Mutational analysis of an antibody Fv designed against a grass TIGR01589 protein

The target is a plant-specific domain TIGR01589 family protein from Poaceae, the grasses. Its site is a largely helical surface with a few adjoining loop residues. All structures and binding effects described here are computational inferences, not observations.

Target sequence: MALGDNSNPASYIHTVQHLIERCMTFGMSMEECMEALAKRADVQPVVTSTVWKELEKENKEFFDQYKQWMSEKRSATSNS

Starting Fv: VH: QVQLVESGGGVVQPGRSLRLSCAASGFTFSDYWMHWIRQSPGKGLEWVAIINGEVDLEYYADSVKGRFTISRDNSKNTLYLQMNSLRAEDTAVYYCAKDLSLGDLKISGMDVWGQGTTVTVSS VL: DIQMTQSPSTLSTSVGDRVTITCRASQSIVSLLAWYQQKPGKAPKLLIYKASSLESGVPSRFSGSGSGTEFTLTISSLQPDDFATYYCQQLFSGYTFGQGTKLEIK

Backbone model:
Amino acid sequence: MALGDNSNPASYIHTVQHLIERCMTFGMSMEECMEALAKRADVQPVVTSTVWKELEKENKEFFDQYKQWMSEKRSATSNS
Amino acid sequence: QVQLVESGGGVVQPGRSLRLSCAASGFTFSDYWMHWIRQSPGKGLEWVAIINGEVDLEYYADSVKGRFTISRDNSKNTLYLQMNSLRAEDTAVYYCAKDLSLGDLKISGMDVWGQGTTVTVSS
Amino acid sequence: DIQMTQSPSTLSTSVGDRVTITCRASQSIVSLLAWYQQKPGKAPKLLIYKASSLESGVPSRFSGSGSGTEFTLTISSLQPDDFATYYCQQLFSGYTFGQGTKLEIK
């Protein structure tokens, strides 16, 4: 199914939110998620970034923990 | 009634391949992310892989990345796990499971599991 | 990877007892934790999701609490059907299970 052709905007945005959540579960940055969803799900990168930023506003504690985890994980791999 | 039934397990030598199947019924298969999880006496429960219902997105545990491939055929309501380059540590009971979440941001768990199929890798 | 450590590993207990099982994460997982029950020869069964939400059909004697790094599963009055192994699982980054807690008849 092509996600970019959804006639119900609220259902489409909800689907993009779900895909972003799974990208984050697997350690992806916003930019990595934009690239993956464009390539694999035909979601325009601007849609992904817009939804990501909105999720961040609504879920600040989660995103603060996620960003900290990402920073520590990436710092550990580059400091060796 | 939601039901998952795994098949394809067996005894194989290290380095060989095996393909597992999971037949799903009682729900709209294409709506849900599906998982493979395995369980062994030595390592307990270990998540293996996940796949999206509608788009080509899948993720793997580091221990199987590059060797295992998760896939699905929505027209047959069937989930697959292709296991290549099998090792002794892949010996386990393999379960398929349905993800609880349909599109809520907060991930909630694996609400329906199959009965499992046993894979034994020994020389 | 986020490590999940359960305690105790084995608990000998009696019908009617209040049982508490603890799960500790190696870093904050907010409240993204599930609890499962498994009986011998069977697949795990979801009990609790989002740390404290009871799955449909699960008896109300089961409850979950906690956030961040420490989580608790409580059985308020143990029934014969509750002798099983219990697992926690984090869903914050990947999907890591605890090693399990076996409830045995005393």

Binder residues are prefixed VH or VL, and unprefixed residues belong to the target. Numbering runs sequentially along each chain, without an antibody numbering scheme. Each step mutates the incumbent, the best design so far, and is compared with it.

The first step is VH L105N, at a CDR-H3 leucine that lies against E21 and N59. What it produces is weaker predicted binding, so the starting design remains the incumbent. The variant cannot be placed reliably on the target; asparagine may offer too little packing surface.

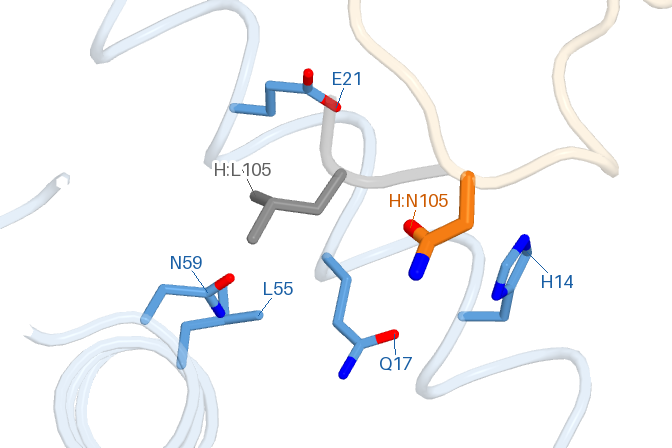
VH L105N laid onto the earlier pose near E21, L55 and N59, with the old side chain gray, the new one orange and target residues blue. The close-ups each come from a single predicted structure, whose polar contacts are dashed; a bond that most other predictions lack is treated as absent in the text.

VH I107L alters a CDR-H3 residue resting on E21 and R22. Modeling suggests that the binder roughly retains its affinity, and the incumbent stands. The leucine makes no persistent target contact, but a new backbone hydrogen bond from VH L102 to H18 may compensate.

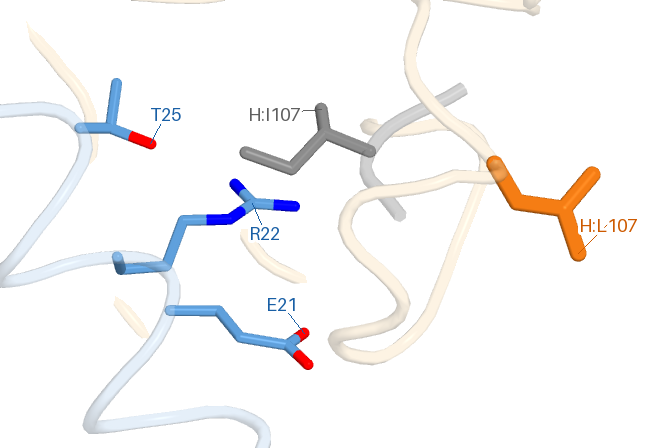
VH I107L with E21, R22 and T25.

The next step pairs VH L57Y, at a CDR-H2 residue touching R40, with VH L105K, at the leucine against E21 and N59. Predicted binding is weaker, and the pair is dropped. No dependable pose emerges, and the effects of the two mutations cannot be separated.

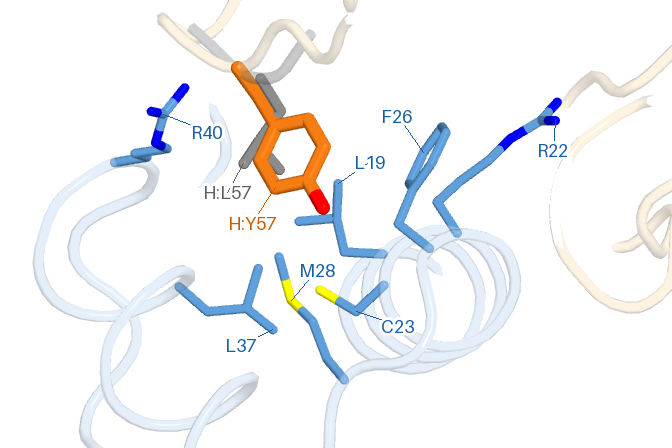
VH L57Y with F26, M28, L37 and R40.

VH V55I, at a CDR-H2 valine touching L3 and A41, comes with VL S93I, at a CDR-L3 serine against W69. The model indicates improved binding, and this variant becomes the incumbent. VH I55 additionally reaches L19, VL I93 adds Y66, and VL S28 meets Q65, although VH I50 loses R22 and VL F92 loses W69. Both isoleucines plausibly cover more hydrophobic surface, but neither can be credited alone.

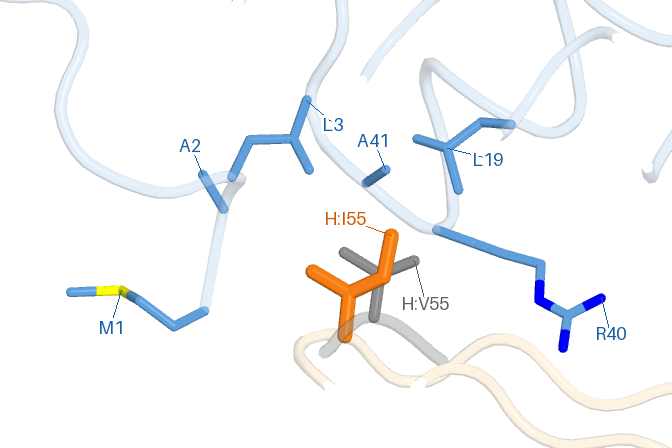
VH V55I with L3, L19 and A41.

VH I50L changes a CDR-H2 residue lying against F26. With it in place, predicted binding falls, and the isoleucine stays. Leucine still touches F26, so the contacts do not explain the loss.

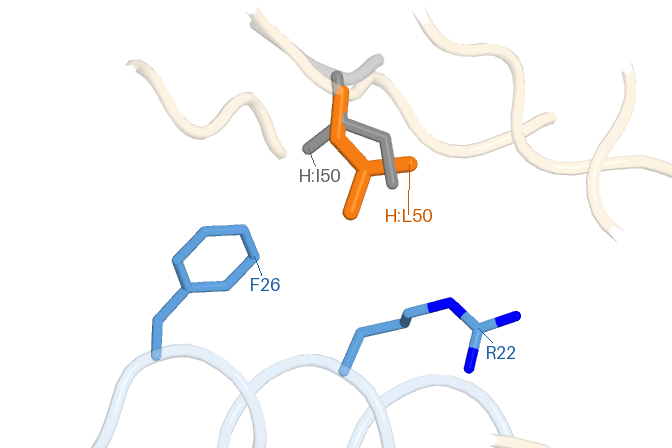
VH I50L with R22 and F26.

VL Y95G replaces the CDR-L3 tyrosine that covers T25 and F26. The computed result is much weaker binding, and the mutation is discarded. The model finds no reliable arrangement of the complex. Glycine removes the whole ring, probably leaving a gap and loosening the loop.

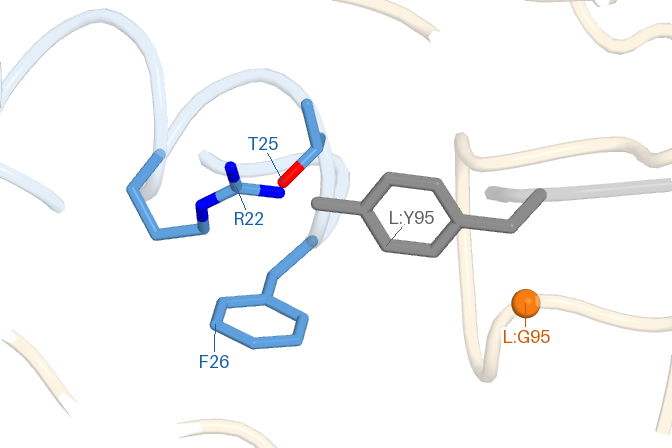
VL Y95G with R22, T25 and F26.

VL F92H alters the CDR-L3 phenylalanine set against F62, Q65 and Y66. Modeling suggests a large loss of affinity, leaving the incumbent unchanged. The binding mode becomes uncertain. A smaller, more polar ring is likely a poor match for this mostly aromatic patch.

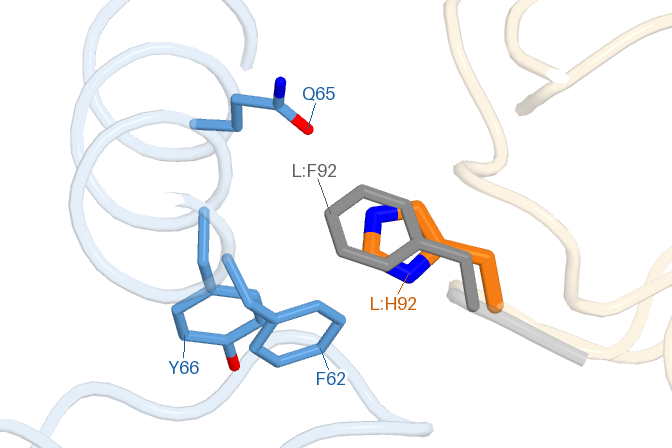
VL F92H with F62, Q65 and Y66.

VL G94D adds a side chain where the CDR-L3 backbone hydrogen-bonds to the backbone of T25. Predicted binding is far weaker, and glycine is retained. No trustworthy pose results. Such a close approach may leave no room for a charged side chain, or may need a conformation that glycine adopts most easily.

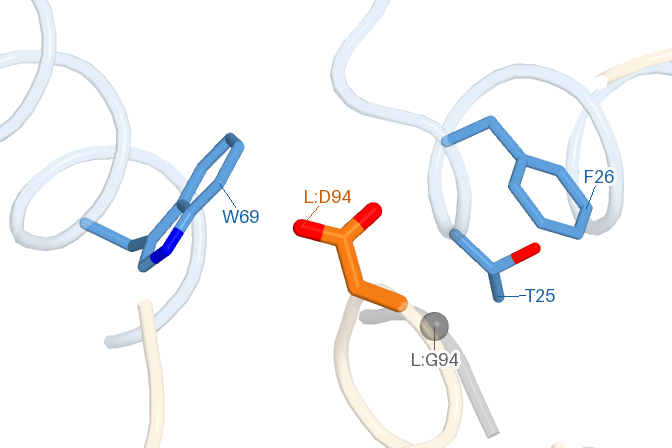
VL G94D with T25, F26 and W69.

VH D99P and VH L105R are made together in CDR-H3. The aspartate forms a salt bridge with R22, while the leucine now touches E21, N59 and F62 and hydrogen-bonds to E21 through its backbone. The model indicates severely impaired binding, and neither is kept. The complex is not placed with confidence. Proline cannot form the salt bridge and arginine adds charge and length, but their shares of the loss are unknown.

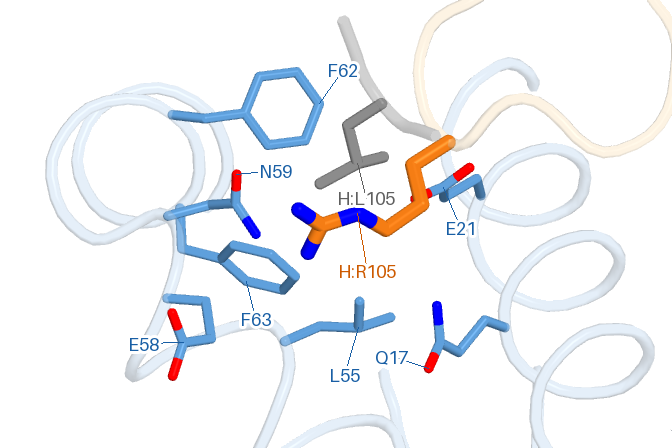
VH L105R with E21, N59 and F62.

VL L91Y changes a CDR-L3 residue that only grazes T25. With it in place, predicted binding rises, giving a new incumbent. Tyrosine is equally marginal to T25, while VH I50 regains R22 and VL V30 loses F62. The benefit may be indirect, through support of neighboring loops, though the contacts leave this open.

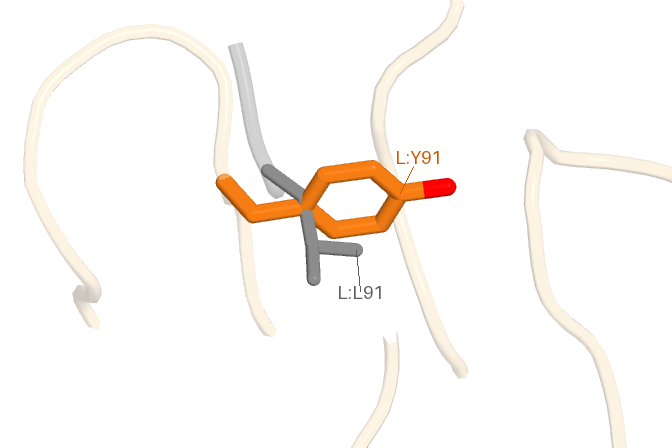
VL L91Y, with no target residue close enough to be drawn.

VH D99W replaces the salt-bridge partner of R22 on its own. It produces weaker predicted binding and is not adopted. Tryptophan merely brushes R22, and VH L105 loses N59. VL Y95 gains a hydrogen bond to R22, but this apparently cannot make up for the charge pair.

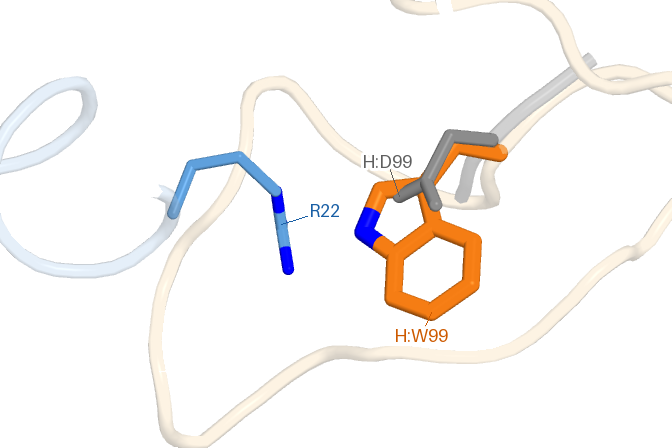
VH D99W with R22.

VH W33N is combined with VL Y95F. The CDR-H1 tryptophan hydrogen-bonds to H18 and lies against H18 and R22; the tyrosine covers T25 and F26. Modeling suggests that the binder loses affinity, so the incumbent holds. VH N33 keeps only R22, VL F95 keeps only T25, and VH I50 loses R22. Either mutation could be responsible.

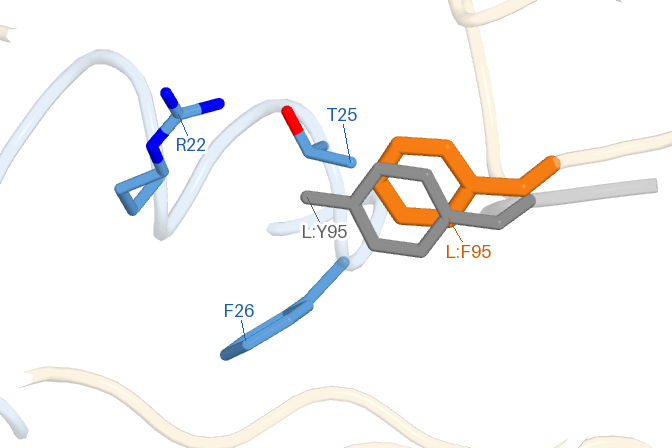
VL Y95F with R22, T25 and F26.

VH W33Q changes the same tryptophan alone, again at H18 and R22. Predicted binding is weaker, and tryptophan stays. Like asparagine, glutamine keeps R22 but not H18, and VH I50 again loses R22. An amide seems unable to replace the broad indole ring, so the preceding loss need not have come from VL Y95F.

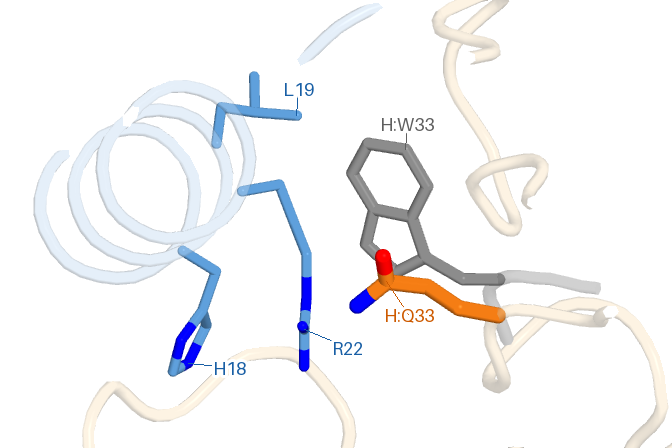
VH W33Q with H18, L19 and R22.

VH Y59L, at a CDR-H2 tyrosine spanning F26 and M28, accompanies VH D104Y, at a CDR-H3 aspartate that skims E21. The model indicates impaired binding, and both are set aside. VH L59 holds F26 but not M28, and VH Y104 only brushes H18 and E21. VH G103 gains a backbone hydrogen bond to H18, while VH I55 loses L3. The shorter reach of leucine is a possible cause, but it is not isolated.

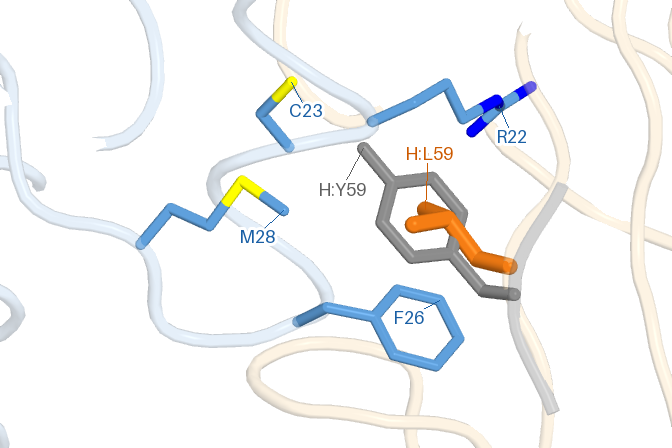
VH Y59L with F26 and M28.

VH D104S alters that aspartate near E21 by itself. With it in place, predicted binding rises, and the variant becomes the incumbent. Serine scarcely contacts H18 and E21, but VH K106 gains a hydrogen bond to N59. Removing a negative charge near E21 without adding bulk may relieve repulsion and let the loop settle.

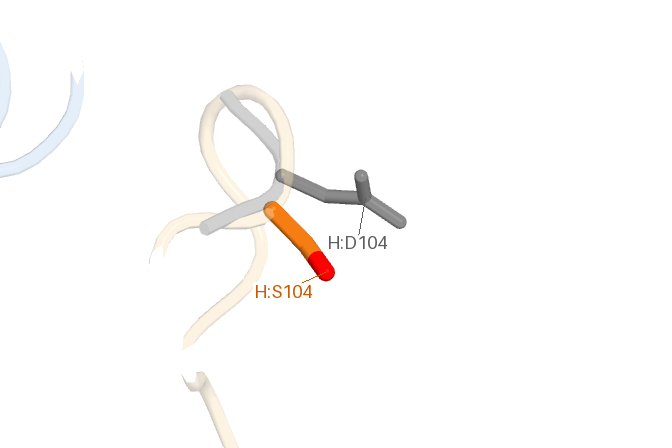
VH D104S, with no target residue close enough to be drawn.

VL V30S changes a CDR-L1 valine now nestled against E61, F62 and Q65. The computed result is weaker binding, so valine remains. Serine hydrogen-bonds to Q65 but gives up the packing; VL F92 trades Q65 for W69, and VH E54 loses M1. Nonpolar coverage appears to be worth more here than the hydrogen bond.

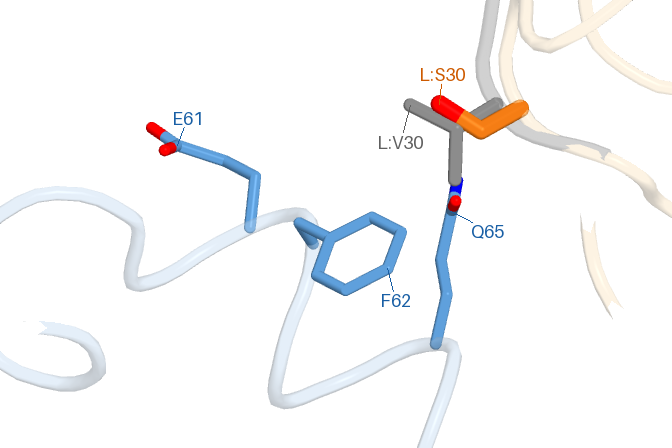
VL V30S with E61, F62 and Q65.

VH K106L replaces the CDR-H3 lysine that hydrogen-bonds to N59. Modeling suggests reduced affinity, and the lysine is kept. Leucine contacts F62 instead, while VH E54 loses M1 and VL V30 loses E61. A positively charged hydrogen-bond donor probably suits the surroundings of N59 and E21 better.

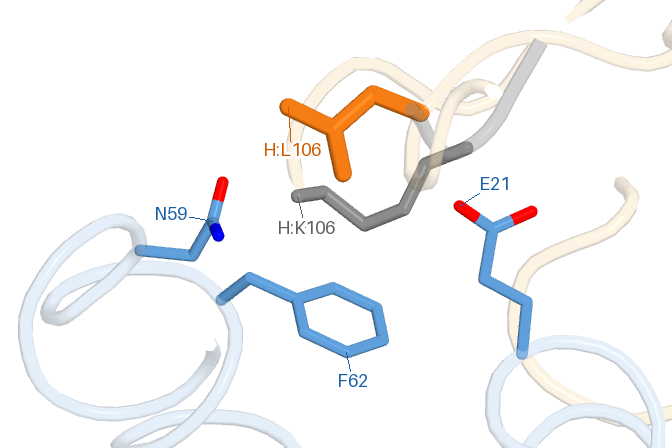
VH K106L with E21, N59 and F62.

VH L105H changes a leucine that by now lies only loosely near E21 and L55. Predicted binding is about the same, and the incumbent stands. Histidine hydrogen-bonds to E21 through both side chain and backbone and rests against E21 and F62. Its ring may supply packing that asparagine could not, yet the added contacts bring no clear gain.

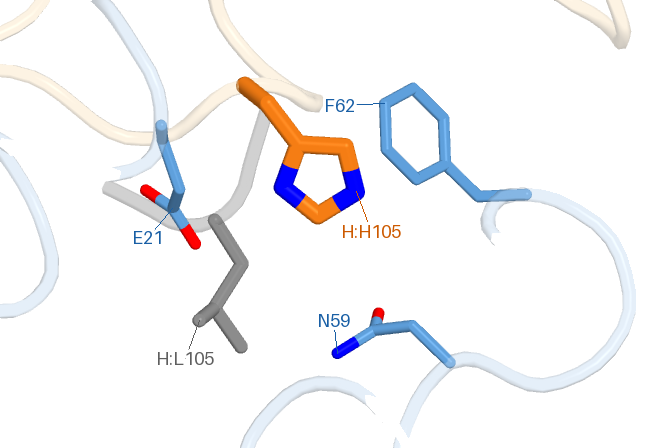
VH L105H with E21, N59 and F62, the old binder laid onto the new pose.

The best design overall carries VH V55I, VH D104S, VL L91Y and VL S93I. It is predicted to bind far better than the starting Fv, with moderate confidence in the modeled interface.

Final Fv: VH: QVQLVESGGGVVQPGRSLRLSCAASGFTFSDYWMHWIRQSPGKGLEWVAIINGEIDLEYYADSVKGRFTISRDNSKNTLYLQMNSLRAEDTAVYYCAKDLSLGSLKISGMDVWGQGTTVTVSS VL: DIQMTQSPSTLSTSVGDRVTITCRASQSIVSLLAWYQQKPGKAPKLLIYKASSLESGVPSRFSGSGSGTEFTLTISSLQPDDFATYYCQQYFIGYTFGQGTKLEIK

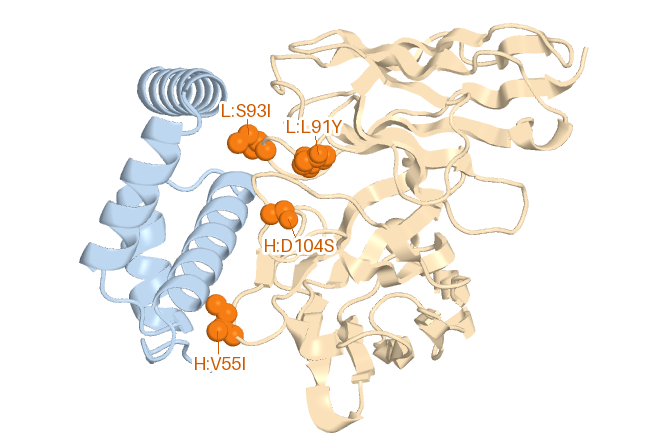
The final complex, with the target pale blue, the binder pale orange and side chains that differ from the start as orange spheres.

The predictions favor a binder that surrounds R22, T25 and F26 with aromatic and aliphatic side chains and supplies an acid for R22. Here that means tryptophan at VH 33, isoleucine at VH 50, aspartate at VH 99, tyrosine at VL 95, and glycine at VL 94 for the backbone bond to T25. VH W47 and VH Y59 also cover F26, and VH D56 and VH E58 pair with R40, though none of these was tested alone.

The patch formed by F62, Q65, Y66 and W69 favors nonpolar partners, notably VL F92 and VL V30. Isoleucines at VL 93 and at VH 55, the latter facing L19 and A41, are favored as a pair. Near E21 and N59, the models prefer lysine at VH 106, serine over aspartate at VH 104, and leucine or histidine at VH 105. Tyrosine at VL 91 appears to help from the edge of the interface. The changes they disfavor are shrinking the interface aromatics, making the nonpolar contacts polar, putting aspartate at VL 94 and removing the salt bridge to R22.